The target was a helix-turn-helix protein from Romboutsia, possibly a single domain of it.

Target sequence: MGLRILKSKRALFGLTQVKVANMMGMNTKTYNLKENGRVDFSLEEVVKISKVLNLNIKEVNEIFLNLDIEN

Starting antibody Fv, with its heavy (H:) and light (L:) chains each numbered sequentially: VH: QVQLVQSGAEVKKPGASVKVSCKASGYTFTDYGISWVRQAPGQGLEWMGWIAPYFGTTSYNQKLQGRVTMTTDTSTSTAYMELRSLRSDDTAVYYCARDSPESVGSFEYWGQGTLVTVSS VL: DIVMTQSPDSLAVSLGERATINCKSSQSLYDEDLNRNDLTWYQQKPGQPPKLLIYWADTRASGVPDRFSGSGSGTDFTLTISSLQAEDVAVYYCQSDYDDPYTFGQGTKLEIK

This is the structural model for those sequences.
Amino acid sequence: MGLRILKSKRALFGLTQVKVANMMGMNTKTYNLKENGRVDFSLEEVVKISKVLNLNIKEVNEIFLNLDIEN
Amino acid sequence: QVQLVQSGAEVKKPGASVKVSCKASGYTFTDYGISWVRQAPGQGLEWMGWIAPYFGTTSYNQKLQGRVTMTTDTSTSTAYMELRSLRSDDTAVYYCARDSPESVGSFEYWGQGTLVTVSS
Amino acid sequence: DIVMTQSPDSLAVSLGERATINCKSSQSLYDEDLNRNDLTWYQQKPGQPPKLLIYWADTRASGVPDRFSGSGSGTDFTLTISSLQAEDVAVYYCQSDYDDPYTFGQGTKLEIK
Repeated sequence: MGLRILKSKRALFGLTQVKVANMMGMNTKTYNLKENGRVDFSLEEVVKISKVLNLNIKEVNEIFLNLDIEN
Repeated sequence: QVQLVQSGAEVKKPGASVKVSCKASGYTFTDYGISWVRQAPGQGLEWMGWIAPYFGTTSYNQKLQGRVTMTTDTSTSTAYMELRSLRSDDTAVYYCARDSPESVGSFEYWGQGTLVTVSS
Repeated sequence: DIVMTQSPDSLAVSLGERATINCKSSQSLYDEDLNRNDLTWYQQKPGQPPKLLIYWADTRASGVPDRFSGSGSGTDFTLTISSLQAEDVAVYYCQSDYDDPYTFGQGTKLEIK
């Protein structure tokens, strides 16, 4: 569910997986695997992709962390 | 259009360091990674590593044994490669190359090359 | 590290004839998720940097003449020049872009017979 939100955000910004991979400094295959849930994003990578896609903390939690935040 | 213009030839002694620059123009510098590839005289190509300027993320060829540092200055659209503890077998032409829009690791544009000669 | 091995090391071909250069990788370059092979071909003329010819094993880069073609899958790849021109004299390199470190074949020198 969360990674589907990530895909939607990337598409909304008009960014291809290749473009995001270039910006992130990772191989296109590696980015594809991460976006599809085959390989995890590291915390550093979560910070980077959040900056690329202008994600707020609620979106970061919804996409990556899935923490029970009562507020 | 897209141009990568490198600094001039260098002559160095073993044990010294060299820093080669690569000034990019004709595109948004932070949108593409820069790789450094070297070629010893009469030899093939060796990938040294790359830097993605947007965050400054790097990856280096482990065969260089931690002797390489790659940086960028986004205000001047310039990439740098520094190779330390030079040895005679580091004599080569050093190229900067830009990633393609199609794939990280495919190099669409190349600088003119910088000859670095290491001799005692 | 992925080892890239080209054959032959050198090749002499008459003008207008077909030239074929082979490249083998030590592991598969096929990307199942993207349905493509992560193999790139370059041309390098004396005193010049490499020039991108083919990416994804079979796709010509912009401005590359259609006499150049790439084929193959997995570990076995081929660059073909269907009708050799004088300006095609160069060294040709295959390269893996499957994962870093990105590695090149040793090169194939193409000459006019």

All structures and binding effects here were computed rather than measured, and could be mistaken.

The first trial scored a variant with H:aspartate 31 to glutamate, H:proline 101 to aspartate and L:aspartate 33 to tyrosine; the predicted effect was strongly beneficial. The starting antibody had no reliable placement on the target, but this one did. In CDR-H1, H:Glu31 formed a salt bridge with target Lys19, perhaps helped by its longer reach. In CDR-L1, the ring of L:Tyr33 lay against target Leu33 and Arg38, while H:Asp101 in CDR-H3 only grazed target Val18 and Lys19. The changes shared the credit and together became the baseline.

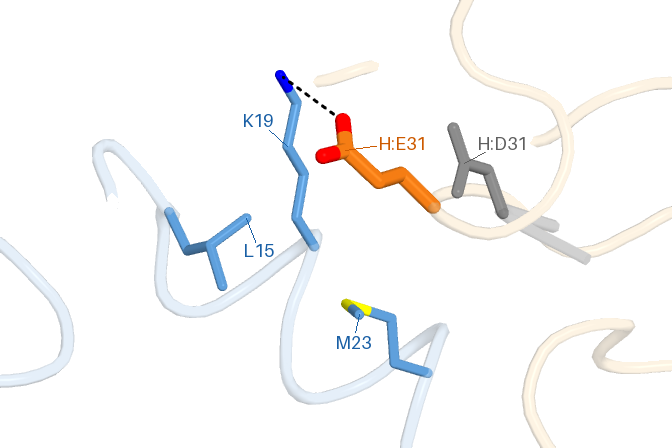
H:aspartate 31 to glutamate, with the old side chain in gray, the new one in orange, and target Leu15, Lys19 and Met23 in blue. Dashes in these pictures mark polar contacts in a single prediction; the description keeps to bonds found in a majority of the models.

Introduced into the baseline, H:aspartate 101 to serine and L:tyrosine 33 to tryptophan produced a large loss in predicted binding. The complex could no longer be modelled with confidence. Tryptophan may have been too bulky for the tyrosine's place against target Leu33 and Arg38, although serine also removed a negative charge near target Lys19.

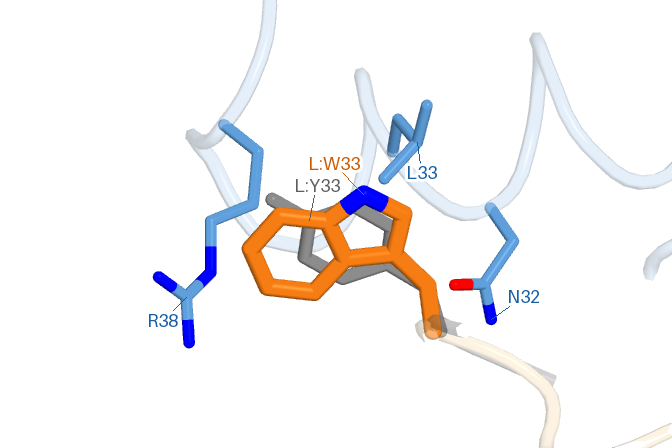
L:tyrosine 33 to tryptophan, beside target Asn32, Leu33 and Arg38.

The next trial introduced H:tryptophan 50 to tyrosine and H:serine 100 to asparagine, and what followed was a steep decline in modelled binding. In CDR-H2, H:Tyr50 kept the contact with target Gly25 and added a hydrogen bond to its backbone. H:Asn100 brushed target Asn22, whereas serine had brushed target Val18. The cost seemed to lie elsewhere: the backbone hydrogen bonds from H:Gly33 to target Asn22 and from H:Val104 to target Thr28 disappeared, as did the packing of H:Asp99 against target Asn22.

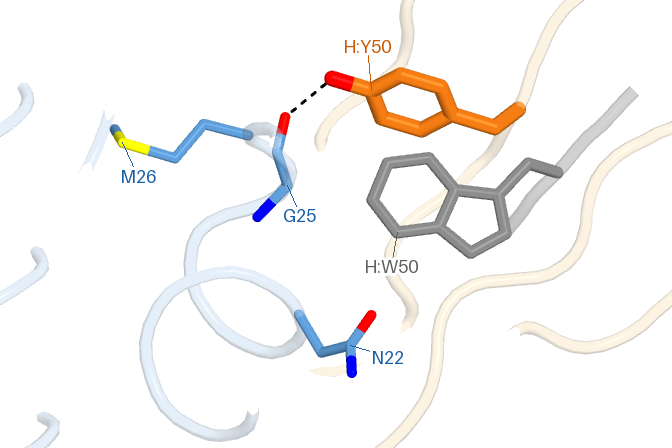
H:tryptophan 50 to tyrosine, with target Asn22, Gly25 and Met26.

Scored alone, L:aspartate 31 to asparagine was predicted to be highly detrimental. The CDR-L1 aspartate had rested against target Lys29, and the variant had no dependable binding position. An acid beside a lysine is generally favorable, but the contacts did not explain why so modest a substitution cost so much.

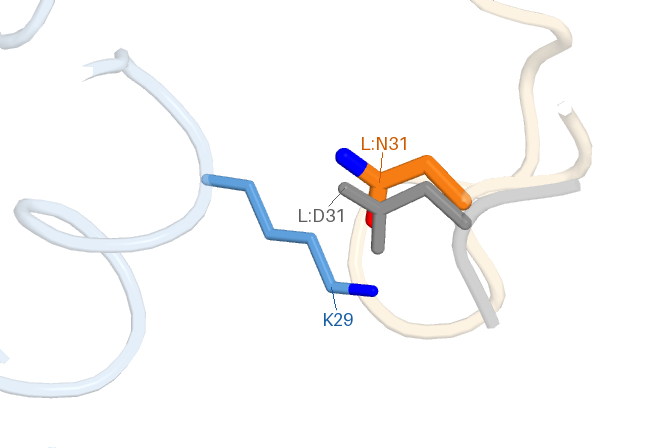
L:aspartate 31 to asparagine, next to target Lys29.

Added to the baseline, H:glycine 33 to arginine, H:alanine 52 to valine and H:aspartate 99 to tyrosine produced a large loss in computed binding. No convincing complex remained. The original residues had all gathered around target Asn22: H:Gly33 bonded to it through its backbone, H:Asp99 packed against it, and H:Ala52 lightly touched it and target Gly25. Every replacement was larger, so crowding was a plausible cause.

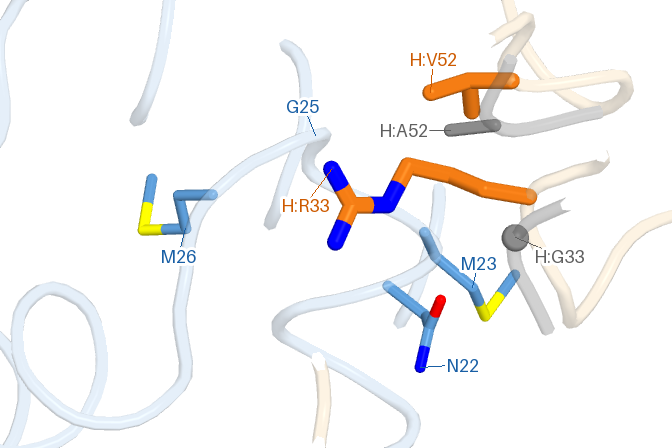
H:glycine 33 to arginine and H:alanine 52 to valine, near target Asn22, Met23, Gly25 and Met26.

Introducing H:alanine 52 to phenylalanine, H:tyrosine 54 to threonine and H:valine 104 to leucine gave a sharp decline in predicted binding. The antibody's placement again became uncertain. H:Tyr54 had covered target Met23 and Val52, while H:Val104 had packed against target Asn27 and made a backbone hydrogen bond to target Thr28. Threonine may have offered too little hydrophobic surface, or the larger H:Phe52 and H:Leu104 may have lacked room.

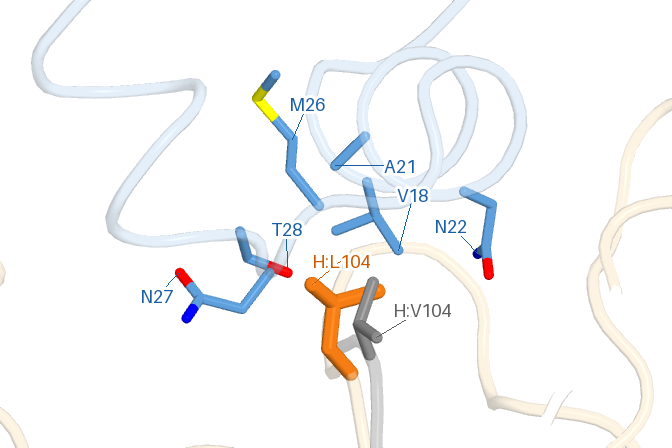
H:valine 104 to leucine, laid onto the earlier design's pose, with target Ala21, Asn22, Asn27 and Thr28.

A variant with H:tyrosine 54 to leucine and L:aspartate 100 to glutamate was scored next; the prediction was a large benefit. H:Leu54 gave up target Val52 but stayed against target Met23, a natural partner for an aliphatic side chain. In CDR-L3, L:Glu100 just reached target Asn27, where aspartate had made no lasting contact. Elsewhere, H:Trp50 gained packing against target Asn22 and Met26, and H:Thr57 gained a hydrogen bond to target Lys48. L:Leu34 left target Lys29, and L:Asp99 lost its hydrogen bond to target Asn27. CDR-H2 may have settled more closely, though neither change was tested alone. Both entered the baseline.

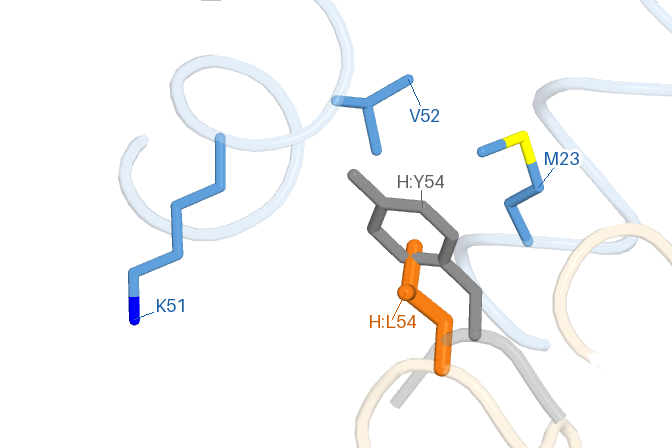
H:tyrosine 54 to leucine, with target Met23, Lys51 and Val52.

Placed in this baseline, L:aspartate 31 to asparagine and L:leucine 34 to aspartate produced a loss in expected binding. This time L:Asn31 kept the aspartate's contact with target Lys29. However, L:Leu34 had packed against target Thr28 and Asn32, and L:Asp34 only skimmed the latter. That thinner contact may have contributed, although the asparagine had already fared poorly by itself.

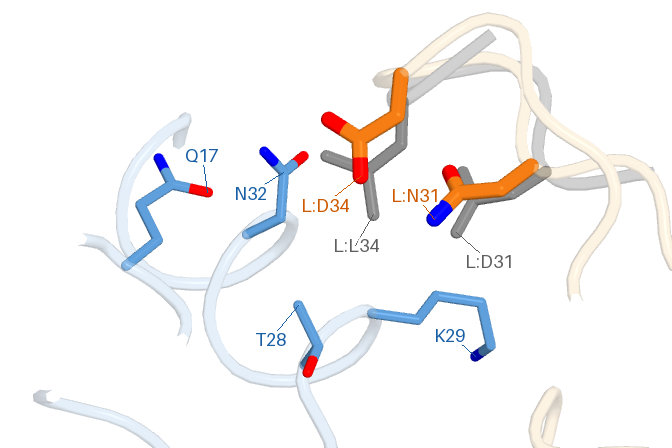
L:leucine 34 to aspartate and L:aspartate 31 to asparagine, near target Thr28, Lys29 and Asn32.

The next trial introduced H:aspartate 99 to asparagine, and the result was an improvement in predicted binding. This CDR-H3 residue went from simply resting against target Asn22 to hydrogen bonding with it, while L:Leu34 lost its contact with target Thr28. An amide can both donate and accept hydrogen bonds, and is cheaper to bury than a carboxylate of similar size, which probably suited this spot. The change was carried forward.

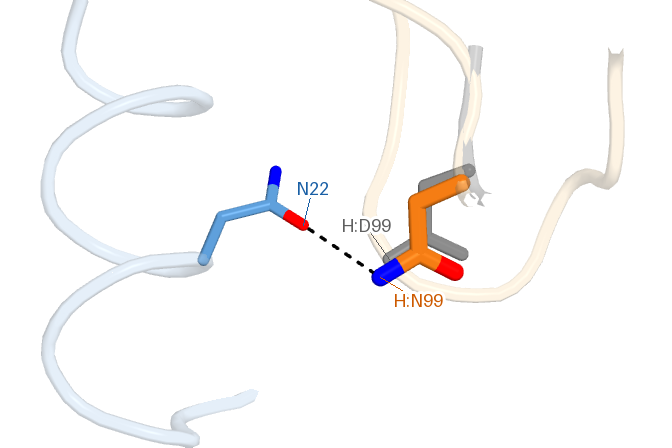
H:aspartate 99 to asparagine, beside target Asn22.

When H:tyrosine 32 to phenylalanine and H:aspartate 101 to tyrosine were scored together, the computed effect was detrimental. H:Phe32 lay against target Lys19 as tyrosine had. H:Tyr101 kept a faint contact with target Val18 but not with target Lys19, and H:Glu31 slipped off target Met23. Removing an acid near the lysine may have mattered, but so might the missing hydroxyl on H:Phe32.

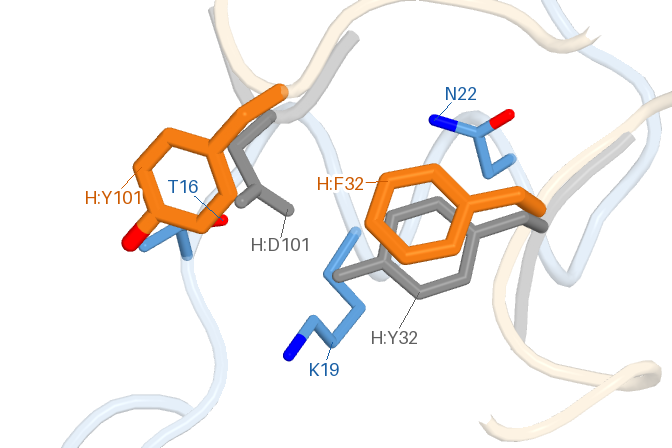
H:tyrosine 32 to phenylalanine and H:aspartate 101 to tyrosine, with target Thr16, Lys19 and Asn22.

Introduced into the baseline, H:asparagine 99 to tyrosine and L:aspartate 99 to histidine produced a large loss in modelled binding. H:Tyr99 traded the hydrogen bond to target Asn22 for a glancing touch, and L:His99 lost the salt bridge to target Lys29 without finding another partner. H:Val104 now packed against target Thr28 instead of bonding to it, and H:Glu31 left target Met23. A new hydrogen bond from L:Tyr98 to target Lys29 apparently could not make up for the broken polar pairings.

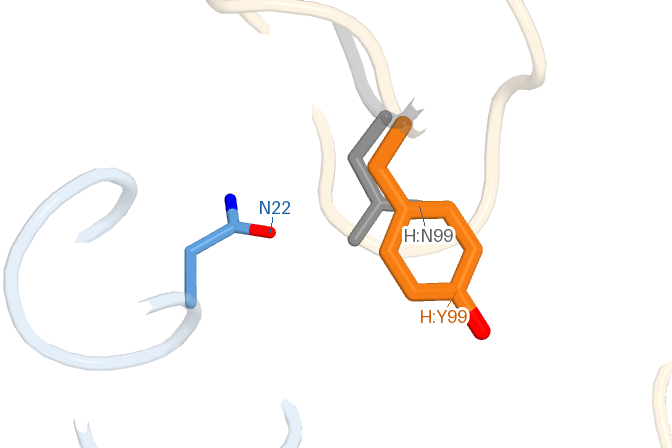
H:asparagine 99 to tyrosine, beside target Asn22.

Introducing H:aspartate 101 to asparagine and H:valine 104 to aspartate led to a decline in predicted binding. H:Asn101 stayed peripheral. H:Asp104 hydrogen bonded to both the side chain and backbone of target Thr28, but gave up valine's packing against target Ala21 and Asn22. H:Phe55 gained contact with target Met23 and Met24, and the salt bridge to target Lys29 passed from L:Asp99 to L:Asp31. Meanwhile, H:Asn99 and L:Tyr102 lost their hydrogen bonds to target Asn22 and Asn27, respectively. The rearrangement seemed to cost more than it returned.

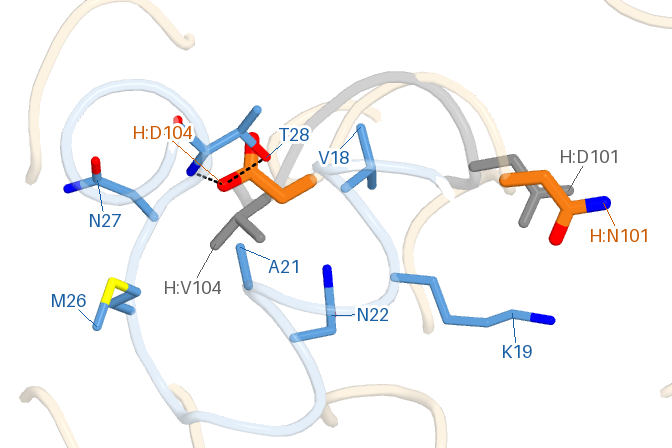
H:valine 104 to aspartate and H:aspartate 101 to asparagine, near target Val18, Ala21, Asn22, Asn27 and Thr28.

The variant with H:leucine 54 to methionine and H:serine 103 to aspartate was scored; its predicted effect was inconsequential. Methionine sat against target Met23 as leucine had, suggesting that either flexible hydrophobic side chain could serve. H:Asp103 turned serine's light touch on target Thr28 into a hydrogen bond, possibly offset by the loss of the bond from L:Tyr102 to target Asn27. Neither change was kept.

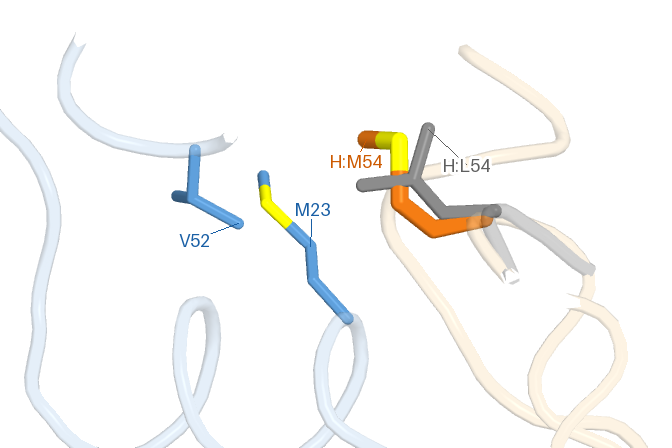
H:leucine 54 to methionine, with target Met23 and Val52.

Added to the baseline, L:aspartate 31 to glutamine and L:leucine 34 to valine produced essentially no net change in computed binding. L:Gln31 preserved the packing against target Lys29, so a negative charge here appeared dispensable, at least in this pairing. The shorter L:Val34 scarcely reached target Asn32, and H:Glu31 lost contact with target Met23, at no evident overall cost. The baseline stayed as it was.

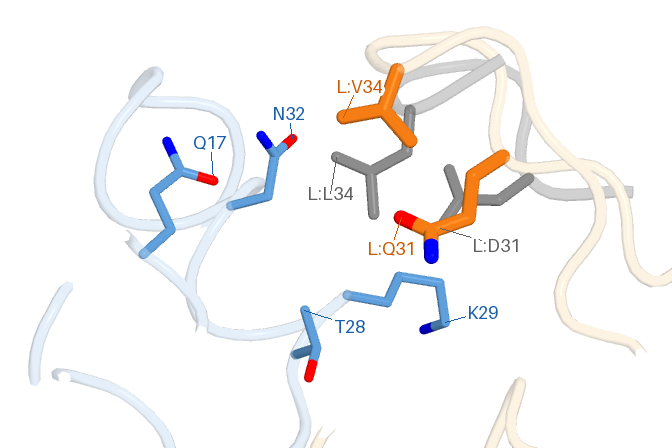
L:leucine 34 to valine and L:aspartate 31 to glutamine, near target Thr28, Lys29 and Asn32.

The next trial introduced H:phenylalanine 55 to tyrosine, and what came back was a decline in expected binding. The CDR-H2 ring still lay against target Lys48, Lys51 and Val52, and gained a hydrogen bond to the backbone of target Lys48. H:Glu31 lost target Met23, but that had been tolerated in the preceding trial. The contacts left the result unexplained, though burying a hydroxyl may have cost more than its bond repaid.

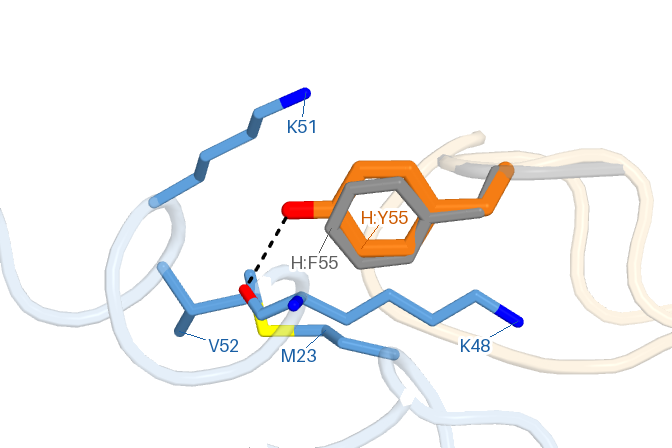
H:phenylalanine 55 to tyrosine, with target Met23, Lys48, Lys51 and Val52.

Scored together, H:tyrosine 32 to threonine, H:asparagine 99 to threonine and H:valine 104 to phenylalanine were predicted to be severely detrimental. No trustworthy arrangement of the complex emerged. The changes removed the ring against target Lys19 and the amide bonded to target Asn22, and put a large ring where valine had fitted among target Ala21, Asn22 and Asn27. Any of these could have been responsible.

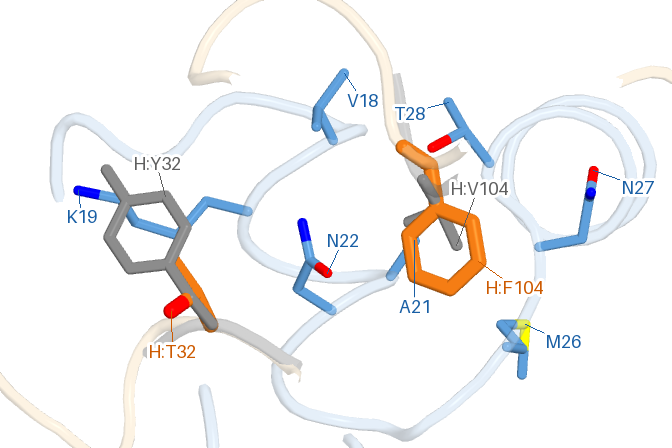
H:valine 104 to phenylalanine and H:tyrosine 32 to threonine, near target Lys19, Ala21, Asn22, Asn27 and Thr28.

Placed in the baseline, H:glutamate 31 to tyrosine, H:aspartate 101 to valine and L:tyrosine 102 to leucine produced a large loss in predicted binding. H:Tyr31 still packed against target Lys19 and Met23 but could not form the salt bridge. H:Val101 only grazed target Val18, H:Tyr32 left target Lys19, and L:Leu102 lost the hydrogen bond to target Asn27. New contacts from L:Leu34 and L:Tyr98 to target Lys29 did not compensate. Stripping the acids from around target Lys19 was one likely contributor.

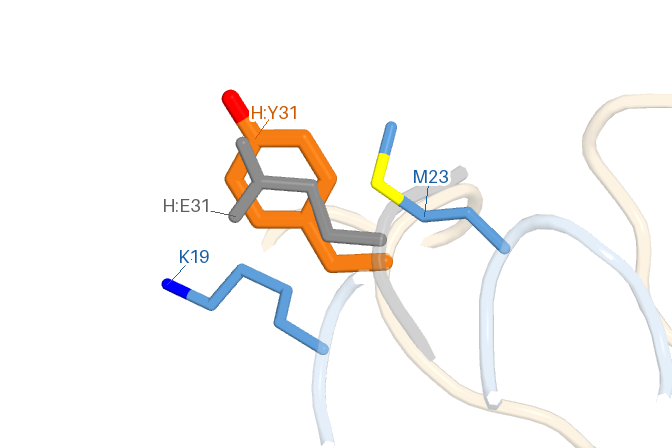
H:glutamate 31 to tyrosine, beside target Lys19 and Met23.

Introducing H:alanine 52 to histidine and L:aspartate 31 to glutamate gave a steep decline in modelled binding. The antibody could not be positioned reliably. Alanine had lightly touched the target from Asn22 to Gly25, where a ring may not have fitted. Since the similarly sized glutamine had been tolerated in place of L:Asp31 beside target Lys29, glutamate seemed a less likely cause than histidine, though neither was isolated.

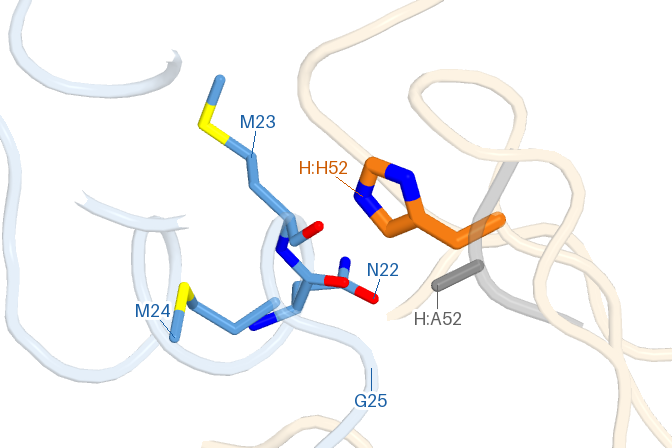
H:alanine 52 to histidine, with target Asn22, Met23, Met24 and Gly25.

The best design overall carried H:Glu31, H:Leu54, H:Asn99, H:Asp101, L:Tyr33 and L:Glu100. It had a confidently modelled interface and was predicted to bind far better than the starting antibody.

Final sequence: VH: QVQLVQSGAEVKKPGASVKVSCKASGYTFTEYGISWVRQAPGQGLEWMGWIAPLFGTTSYNQKLQGRVTMTTDTSTSTAYMELRSLRSDDTAVYYCARNSDESVGSFEYWGQGTLVTVSS VL: DIVMTQSPDSLAVSLGERATINCKSSQSLYDEYLNRNDLTWYQQKPGQPPKLLIYWADTRASGVPDRFSGSGSGTDFTLTISSLQAEDVAVYYCQSDYDEPYTFGQGTKLEIK

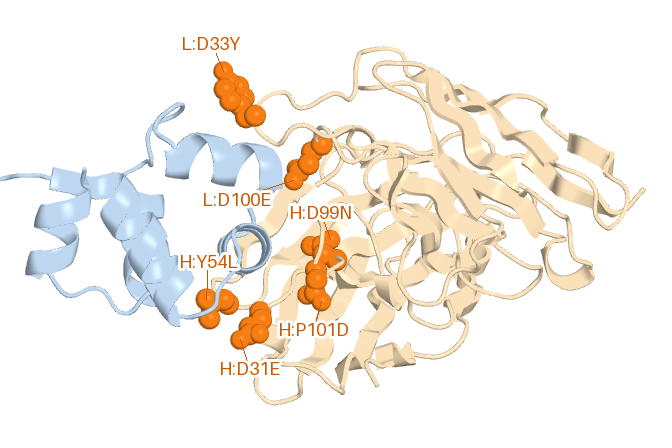
The whole final complex, with the target in pale blue, the binder in pale orange and the side chains that differ from the start as orange spheres.

The predictions favored a close, polar fit around target Asn22, supplied by the backbone of H:Gly33 and the amide of H:Asn99, the only improvement traced to a single change. Around them, H:Trp50 spread across target Asn22, Gly25 and Met26, and the compact H:Val104 packed against target Ala21, Asn22 and Asn27 while its backbone bonded to target Thr28. They also favored nonpolar side chains in CDR-H2: leucine or methionine at H:54 against target Met23, and H:Phe55 against target Lys48, Lys51 and Val52.

In the preferred model, target Lys19 and Lys29 each met an acid and an aromatic ring: H:Glu31 and H:Tyr32 at the first, and L:Asp99 and L:Tyr98 at the second, with L:Asp31 alongside. L:Tyr33 covered target Leu33 and Arg38, while H:Thr57 and L:Tyr102 hydrogen bonded to target Lys48 and Asn27, respectively.

The predictions argued most directly against tyrosine at H:55 and asparagine at L:31. Combined changes also suggested avoiding extra bulk at H:33, H:52, H:99, H:104 and L:33, and keeping the acids at H:31, H:101 and L:99. An added hydrogen bond was not enough by itself, since several variants gained one while giving up other contacts and were predicted to bind no better.